Engineer: The surface to be covered is a mostly helical patch, with hydrophobic and charged side chains and adjoining loops, on a RinA family phage transcriptional regulator from Limosilactobacillus.

The target sequence is: MRKEVKSLVIVILKDYPSIDKKLKSRKFELMHPLHKRDENVGGGRAINRPWTYYDDMLITIDQDRYMHRLKREKEAIDLALQDAGDCTQKIIKECYFNPNHKTIKNLVATGDIWCSTTKAYKLRDQFIVDVAKKLDLDVF

The starting nanobody is: QVQLVESGGGLVQPRGSLRLSCAASGFISLIYAMSWYRQAPGKEREMVSTIFMISEETNYSDSVKGRFTISRDNAKNTVYLHMNSLKPEDTAVYYCNAIILGRSPWGQGTQVTVSS

Predicted structure:
Amino acid sequence: MRKEVKSLVIVILKDYPSIDKKLKSRKFELMHPLHKRDENVGGGRAINRPWTYYDDMLITIDQDRYMHRLKREKEAIDLALQDAGDCTQKIIKECYFNPNHKTIKNLVATGDIWCSTTKAYKLRDQFIVDVAKKLDLDVF
Amino acid sequence: QVQLVESGGGLVQPRGSLRLSCAASGFISLIYAMSWYRQAPGKEREMVSTIFMISEETNYSDSVKGRFTISRDNAKNTVYLHMNSLKPEDTAVYYCNAIILGRSPWGQGTQVTVSS
Repeated sequence: MRKEVKSLVIVILKDYPSIDKKLKSRKFELMHPLHKRDENVGGGRAINRPWTYYDDMLITIDQDRYMHRLKREKEAIDLALQDAGDCTQKIIKECYFNPNHKTIKNLVATGDIWCSTTKAYKLRDQFIVDVAKKLDLDVF
Repeated sequence: QVQLVESGGGLVQPRGSLRLSCAASGFISLIYAMSWYRQAPGKEREMVSTIFMISEETNYSDSVKGRFTISRDNAKNTVYLHMNSLKPEDTAVYYCNAIILGRSPWGQGTQVTVSS
């Protein structure tokens, strides 16, 4: 797998716990933009903008590419978690979702997961590949 | 969809400089990272430099560290590769690549030739 794609998926995984909050905040920003200044440089000809303001705002929210990206990231991770076994889920939650970011060595040493260190790294890497594929990233 | 256009390649003498440009158009908000790759004749395509859009972190291959600089101009949706102290070994086709949701687009490539 391309090194930059792997690095990117890891960044996305670490951000996963905050995606719902980011979606709510972005939706609020799009519904309540900061002061819009309409400078009336051409007199009455610029007046037609007010009636389209709501239509433009609703289109912007529906077509917002940042929200679309975050929704795809969340969906890809949720689906990959549903497909994953319990050991994989524990690894991803403790290493990437938990703010403490435990290591695989810690999880094996404490008995939090019951697979070997070698198996645990393979499960983690397979999960990263699975997420990358669900995001339709160019992994090779 | 995202489209990438490279420019700035050419013939240059050793220890010379070039600046490559990669202009992005289309759904550019989908871009996570922009990378420069190069491919010399008979060799595999190799990563040269990457810039991550969210963090603004940069990464370089060992062969170009200290000589090349990647940068971006968000107003123009353009990424630059500033190449200094060029060597004949830098002769290759340079490709721009975007890491996006969906298929990662590649540019057509721009030839850089450093005379020996």

Analyst: Every structure and binding outcome here comes from prediction, not measurement. Numbering is sequential along each chain, with no antibody scheme, and all mutations are in the binder.

Engineer: What does L101M in CDR3 do?

Analyst: The starting nanobody has no reliable placement, so the leucine's contacts are unknown. Predicted binding is improved, and this candidate becomes the parent sequence. M101 lies against target R69, R72 and L135, where its flexible chain probably suits the arginines' aliphatic stems.

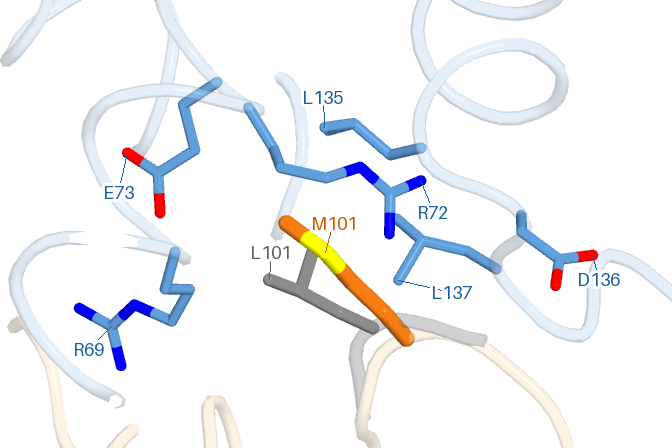
L101M is shown with the old side chain gray, the new one orange, and target residues including R69, R72 and L135 blue. Dashes in these pictures mark polar contacts in a single prediction; a bond that most other predictions lack is treated as absent in the text.

Engineer: And G102L? That glycine forms a backbone-to-backbone hydrogen bond with target D136.

Analyst: Predicted binding is much weaker, so glycine stays. The model cannot settle on a placement, perhaps because a branched hydrophobic side chain disturbs this part of CDR3.

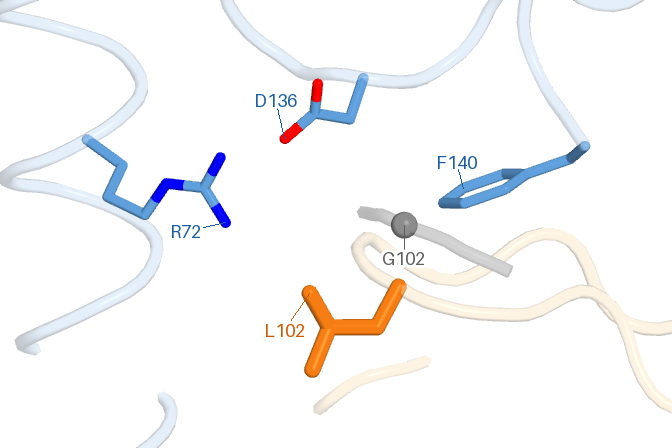
G102L is shown with target R72, D136 and F140.

Engineer: In CDR1, S29 hydrogen-bonds to target D62, rests against D62 and Y66, and bonds through its backbone to D62 and R69. What about S29D?

Analyst: Predicted binding is reduced, and serine is kept. The complex becomes uncertain, plausibly because target D62 repels the added carboxylate.

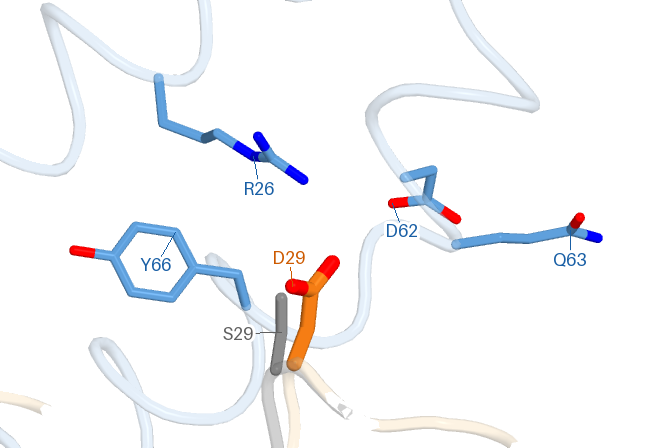
S29D appears with target D62, Q63 and Y66.

Engineer: Its neighbor L30 leans on target R65. How does L30D fare?

Analyst: Predicted binding is much stronger, and the mutation joins the parent sequence. D30 forms a salt bridge with target R65, suggesting that pairing with this arginine's charge is worth more than hydrophobic contact.

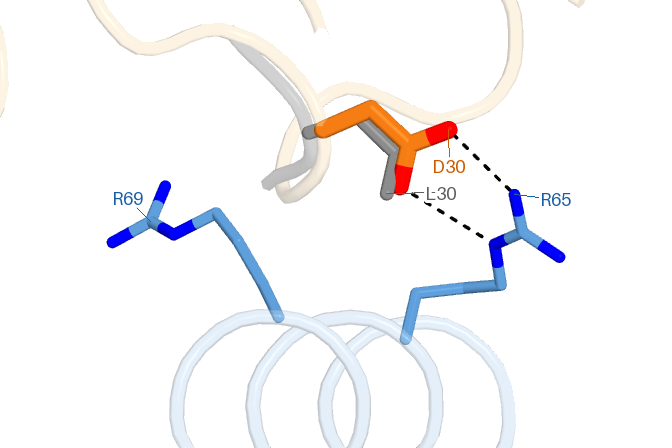
L30D is drawn beside target R65 and R69.

Engineer: S35, at the end of CDR1, only grazes target E4. What happens with S35K?

Analyst: Predicted binding is sharply reduced, and the candidate is dropped. No dependable binding mode remains. Despite the nearby acid, lysine may be too long for this position.

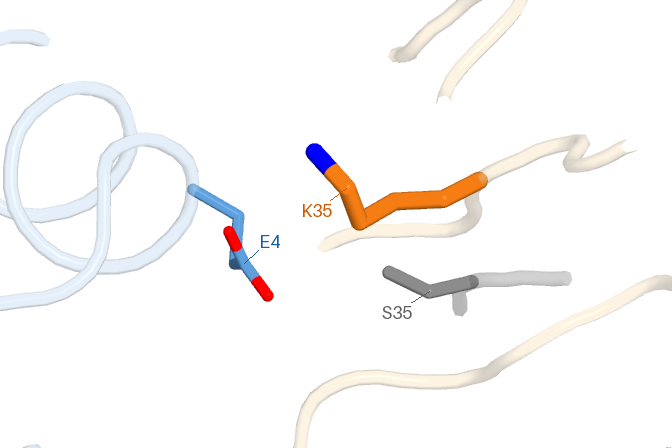
S35K is shown with target E4.

Engineer: What about S29K? The serine now touches target D62 and R65, hydrogen-bonds to the backbone of D62, and bonds through its own backbone to R69.

Analyst: Predicted binding is weaker, so serine stays again. K29 keeps only the backbone bond to target R69, and binder M101 loses target L135. With both charges faring worse, the position seems to prefer a small, neutral side chain.

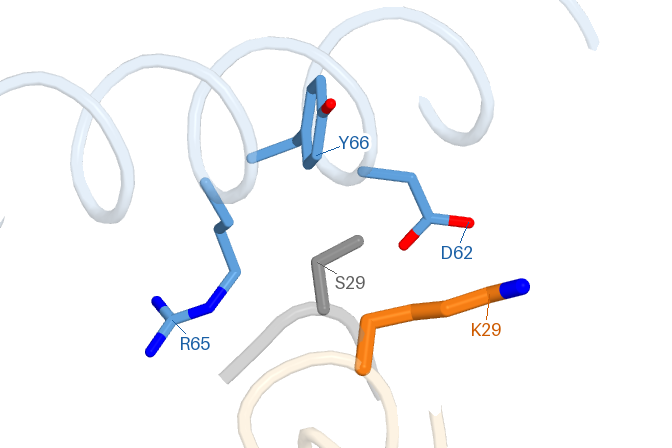
S29K appears with target D62, R65 and Y66.

Engineer: Y32 in CDR1 contacts target L8, I12, R69, E73 and L137, with a hydrogen bond to E73. What does Y32L do?

Analyst: Predicted binding is greatly improved, and the parent sequence now carries L30D+Y32L+L101M. L32 touches just target L8 and R69, but in CDR2, F52 gains target V11 and I54 gains target I12 and D15. Removing the ring probably lets that loop settle against the helix.

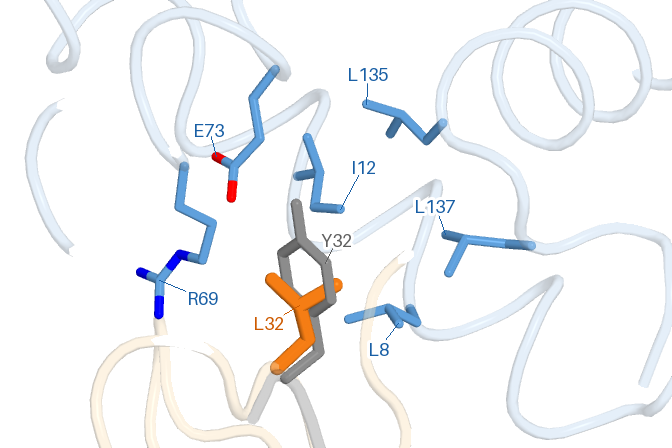
Y32L is drawn among target L8, I12, R69, E73 and L137.

Engineer: F52 now covers target S7, L8 and V11. And F52L?

Analyst: That candidate has weaker predicted binding and is set aside. L52 no longer reaches target V11. Binder S35 and T50 gain contact with target E4, and I54 with target L8, but S29 loses its packing against target R65 and Y66, and I31 its backbone bond to target R69. The ring's reach may keep both loops seated together.

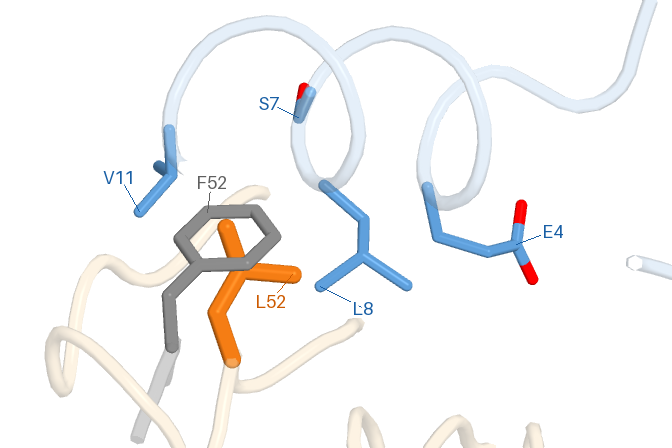
F52L is shown with target E4, S7, L8 and V11.

Engineer: Back at L32, which sits against target L8 and R69, what about L32F?

Analyst: Predicted binding is greatly reduced, so leucine remains. Phenylalanine adds target I12, E73 and L137, yet binder M101 loses target E73 and binder S104 loses target R2 and F140. As with tyrosine, a ring here seems to gain local contacts at another loop's expense.

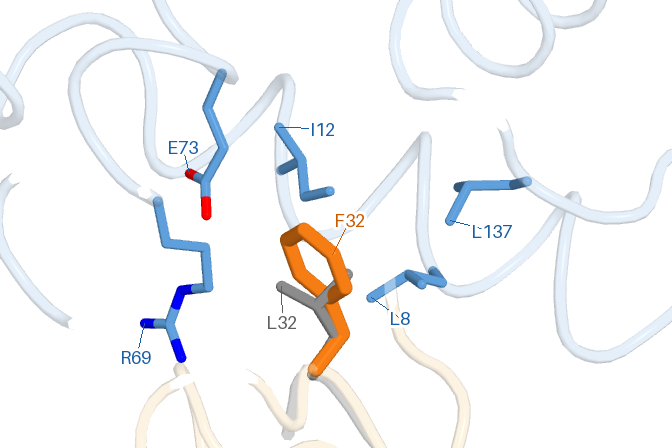
L32F appears among target L8, I12, R69, E73 and L137.

Engineer: And L32R, replacing that same leucine?

Analyst: Predicted binding is far weaker, and the parent sequence stands. There is no convincing docked arrangement. A long cation is probably ill suited to a spot between the target's hydrophobic L8 and positive R69.

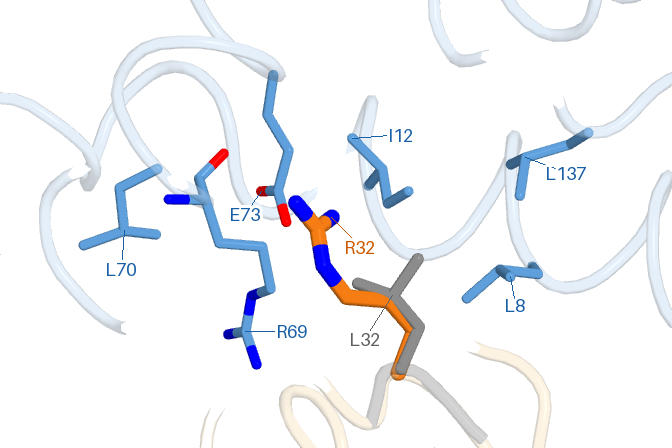
L32R is laid onto the parent's pose, with target residues including L8, I12, R69 and E73.

Engineer: G102 still pairs with the backbone of target D136. How does G102D fare?

Analyst: Predicted binding is essentially unchanged, and the mutation is not carried forward. D102 keeps the backbone bond, while binder S29 gains a hydrogen bond to target D62. Glycine is therefore not essential, and leucine's trouble may lie in its shape or hydrophobicity.

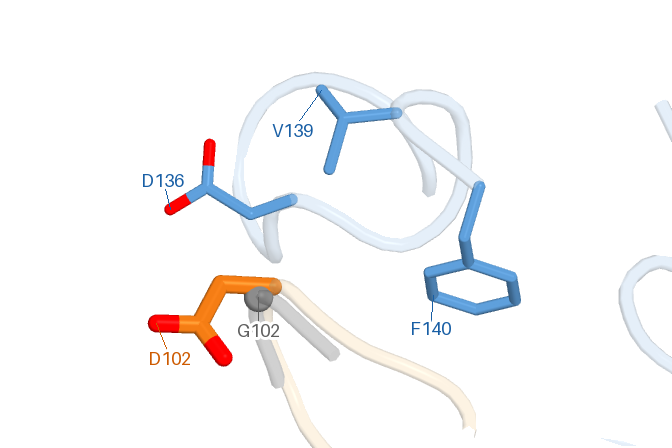
G102D is drawn with target D136, V139 and F140.

Engineer: S104 in CDR3 hydrogen-bonds to target R2 and lies against F140. What follows from S104G?

Analyst: Much weaker predicted binding, so serine is retained. Glycine makes no lasting contact with the target. The lost interactions, a more flexible loop, or both could be responsible.

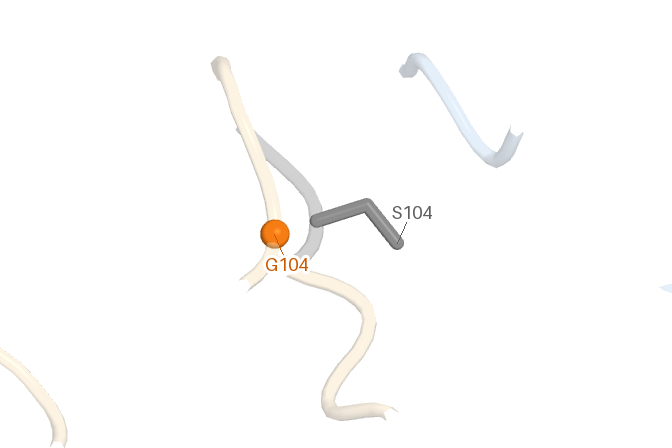
S104G is shown with the old binder laid onto the new pose and no target residue near enough to draw.

Engineer: Next door, R103 is close to target R65, another positive charge. What about R103S?

Analyst: Predicted binding is about the same, and arginine stays. S103 has no persistent target partner, so any repulsion it relieves appears to matter little.

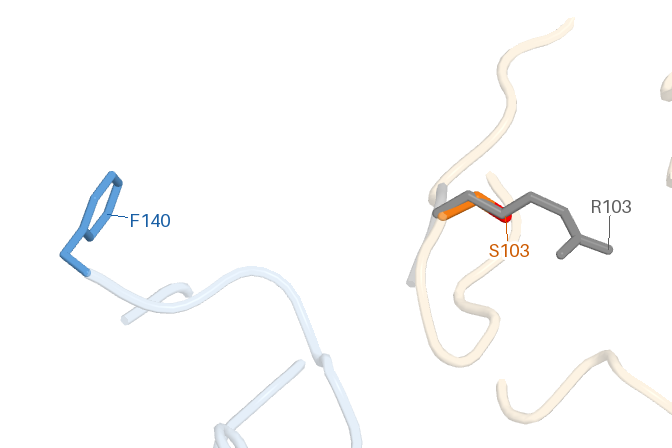
R103S appears with target F140.

Engineer: D30 rests on target R65 and forms a salt bridge with it. What does D30S do?

Analyst: Predicted binding is sharply reduced, so aspartate is kept. S30 merely brushes target R69. Binder S29 loses target R65, and binder N97 and S104 lose their hydrogen bonds to target R2. Since leucine and serine both fare much worse than aspartate, the charge pair likely anchors the nanobody.

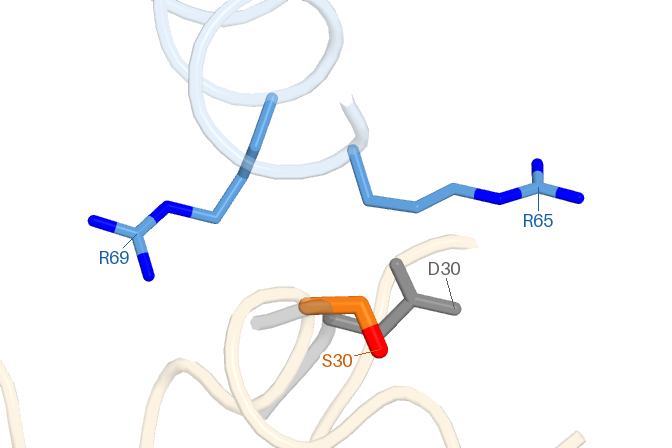
D30S is drawn beside target R65 and R69.

Engineer: N97 in CDR3 hydrogen-bonds to target R2. And N97L?

Analyst: Predicted binding is effectively unchanged, and the parent sequence is retained. L97 makes no stable target contact. Binder T50 gains target E4, while I54 loses target I12 and S104 loses its bond to target R2. These bonds to R2 thus seem dispensable or replaceable, so losing one probably does not explain S104G by itself.

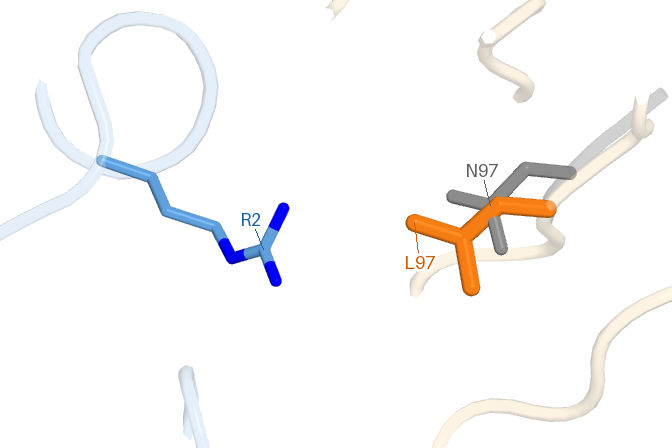
N97L is shown with target R2.

Engineer: Which candidate is best overall?

Analyst: L30D+Y32L+L101M, with far stronger predicted binding than the start and a confidently modelled interface.

Its sequence is: QVQLVESGGGLVQPRGSLRLSCAASGFISDILAMSWYRQAPGKEREMVSTIFMISEETNYSDSVKGRFTISRDNAKNTVYLHMNSLKPEDTAVYYCNAIIMGRSPWGQGTQVTVSS

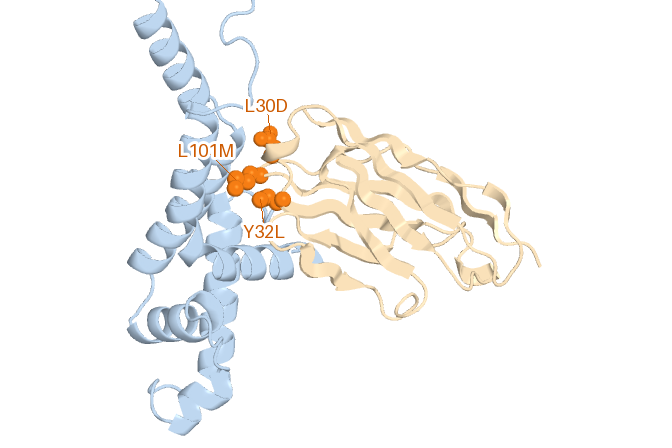
The final complex has the target pale blue, the binder pale orange, and side chains that differ from the start as orange spheres.

Engineer: What does this target want from a binder?

Analyst: In CDR1, the predictions favor an aspartate at 30 facing target R65, a small neutral serine at 29, and a compact leucine at 32 against target L8 and R69. In CDR2 they favor an aromatic ring at 52 reaching target V11, with I54 alongside. In CDR3 they favor methionine at 101 among target R69, R72, E73 and L135, a residue at 102 that preserves the backbone bond to target D136, and serine at 104 against target F140. Binder positions 97 and 103 appear more forgiving.

The predictions disfavor either charge at 29, an aromatic ring or arginine at 32, lysine at 35, leucine at 52 or 102, glycine at 104, and giving up the acid at 30.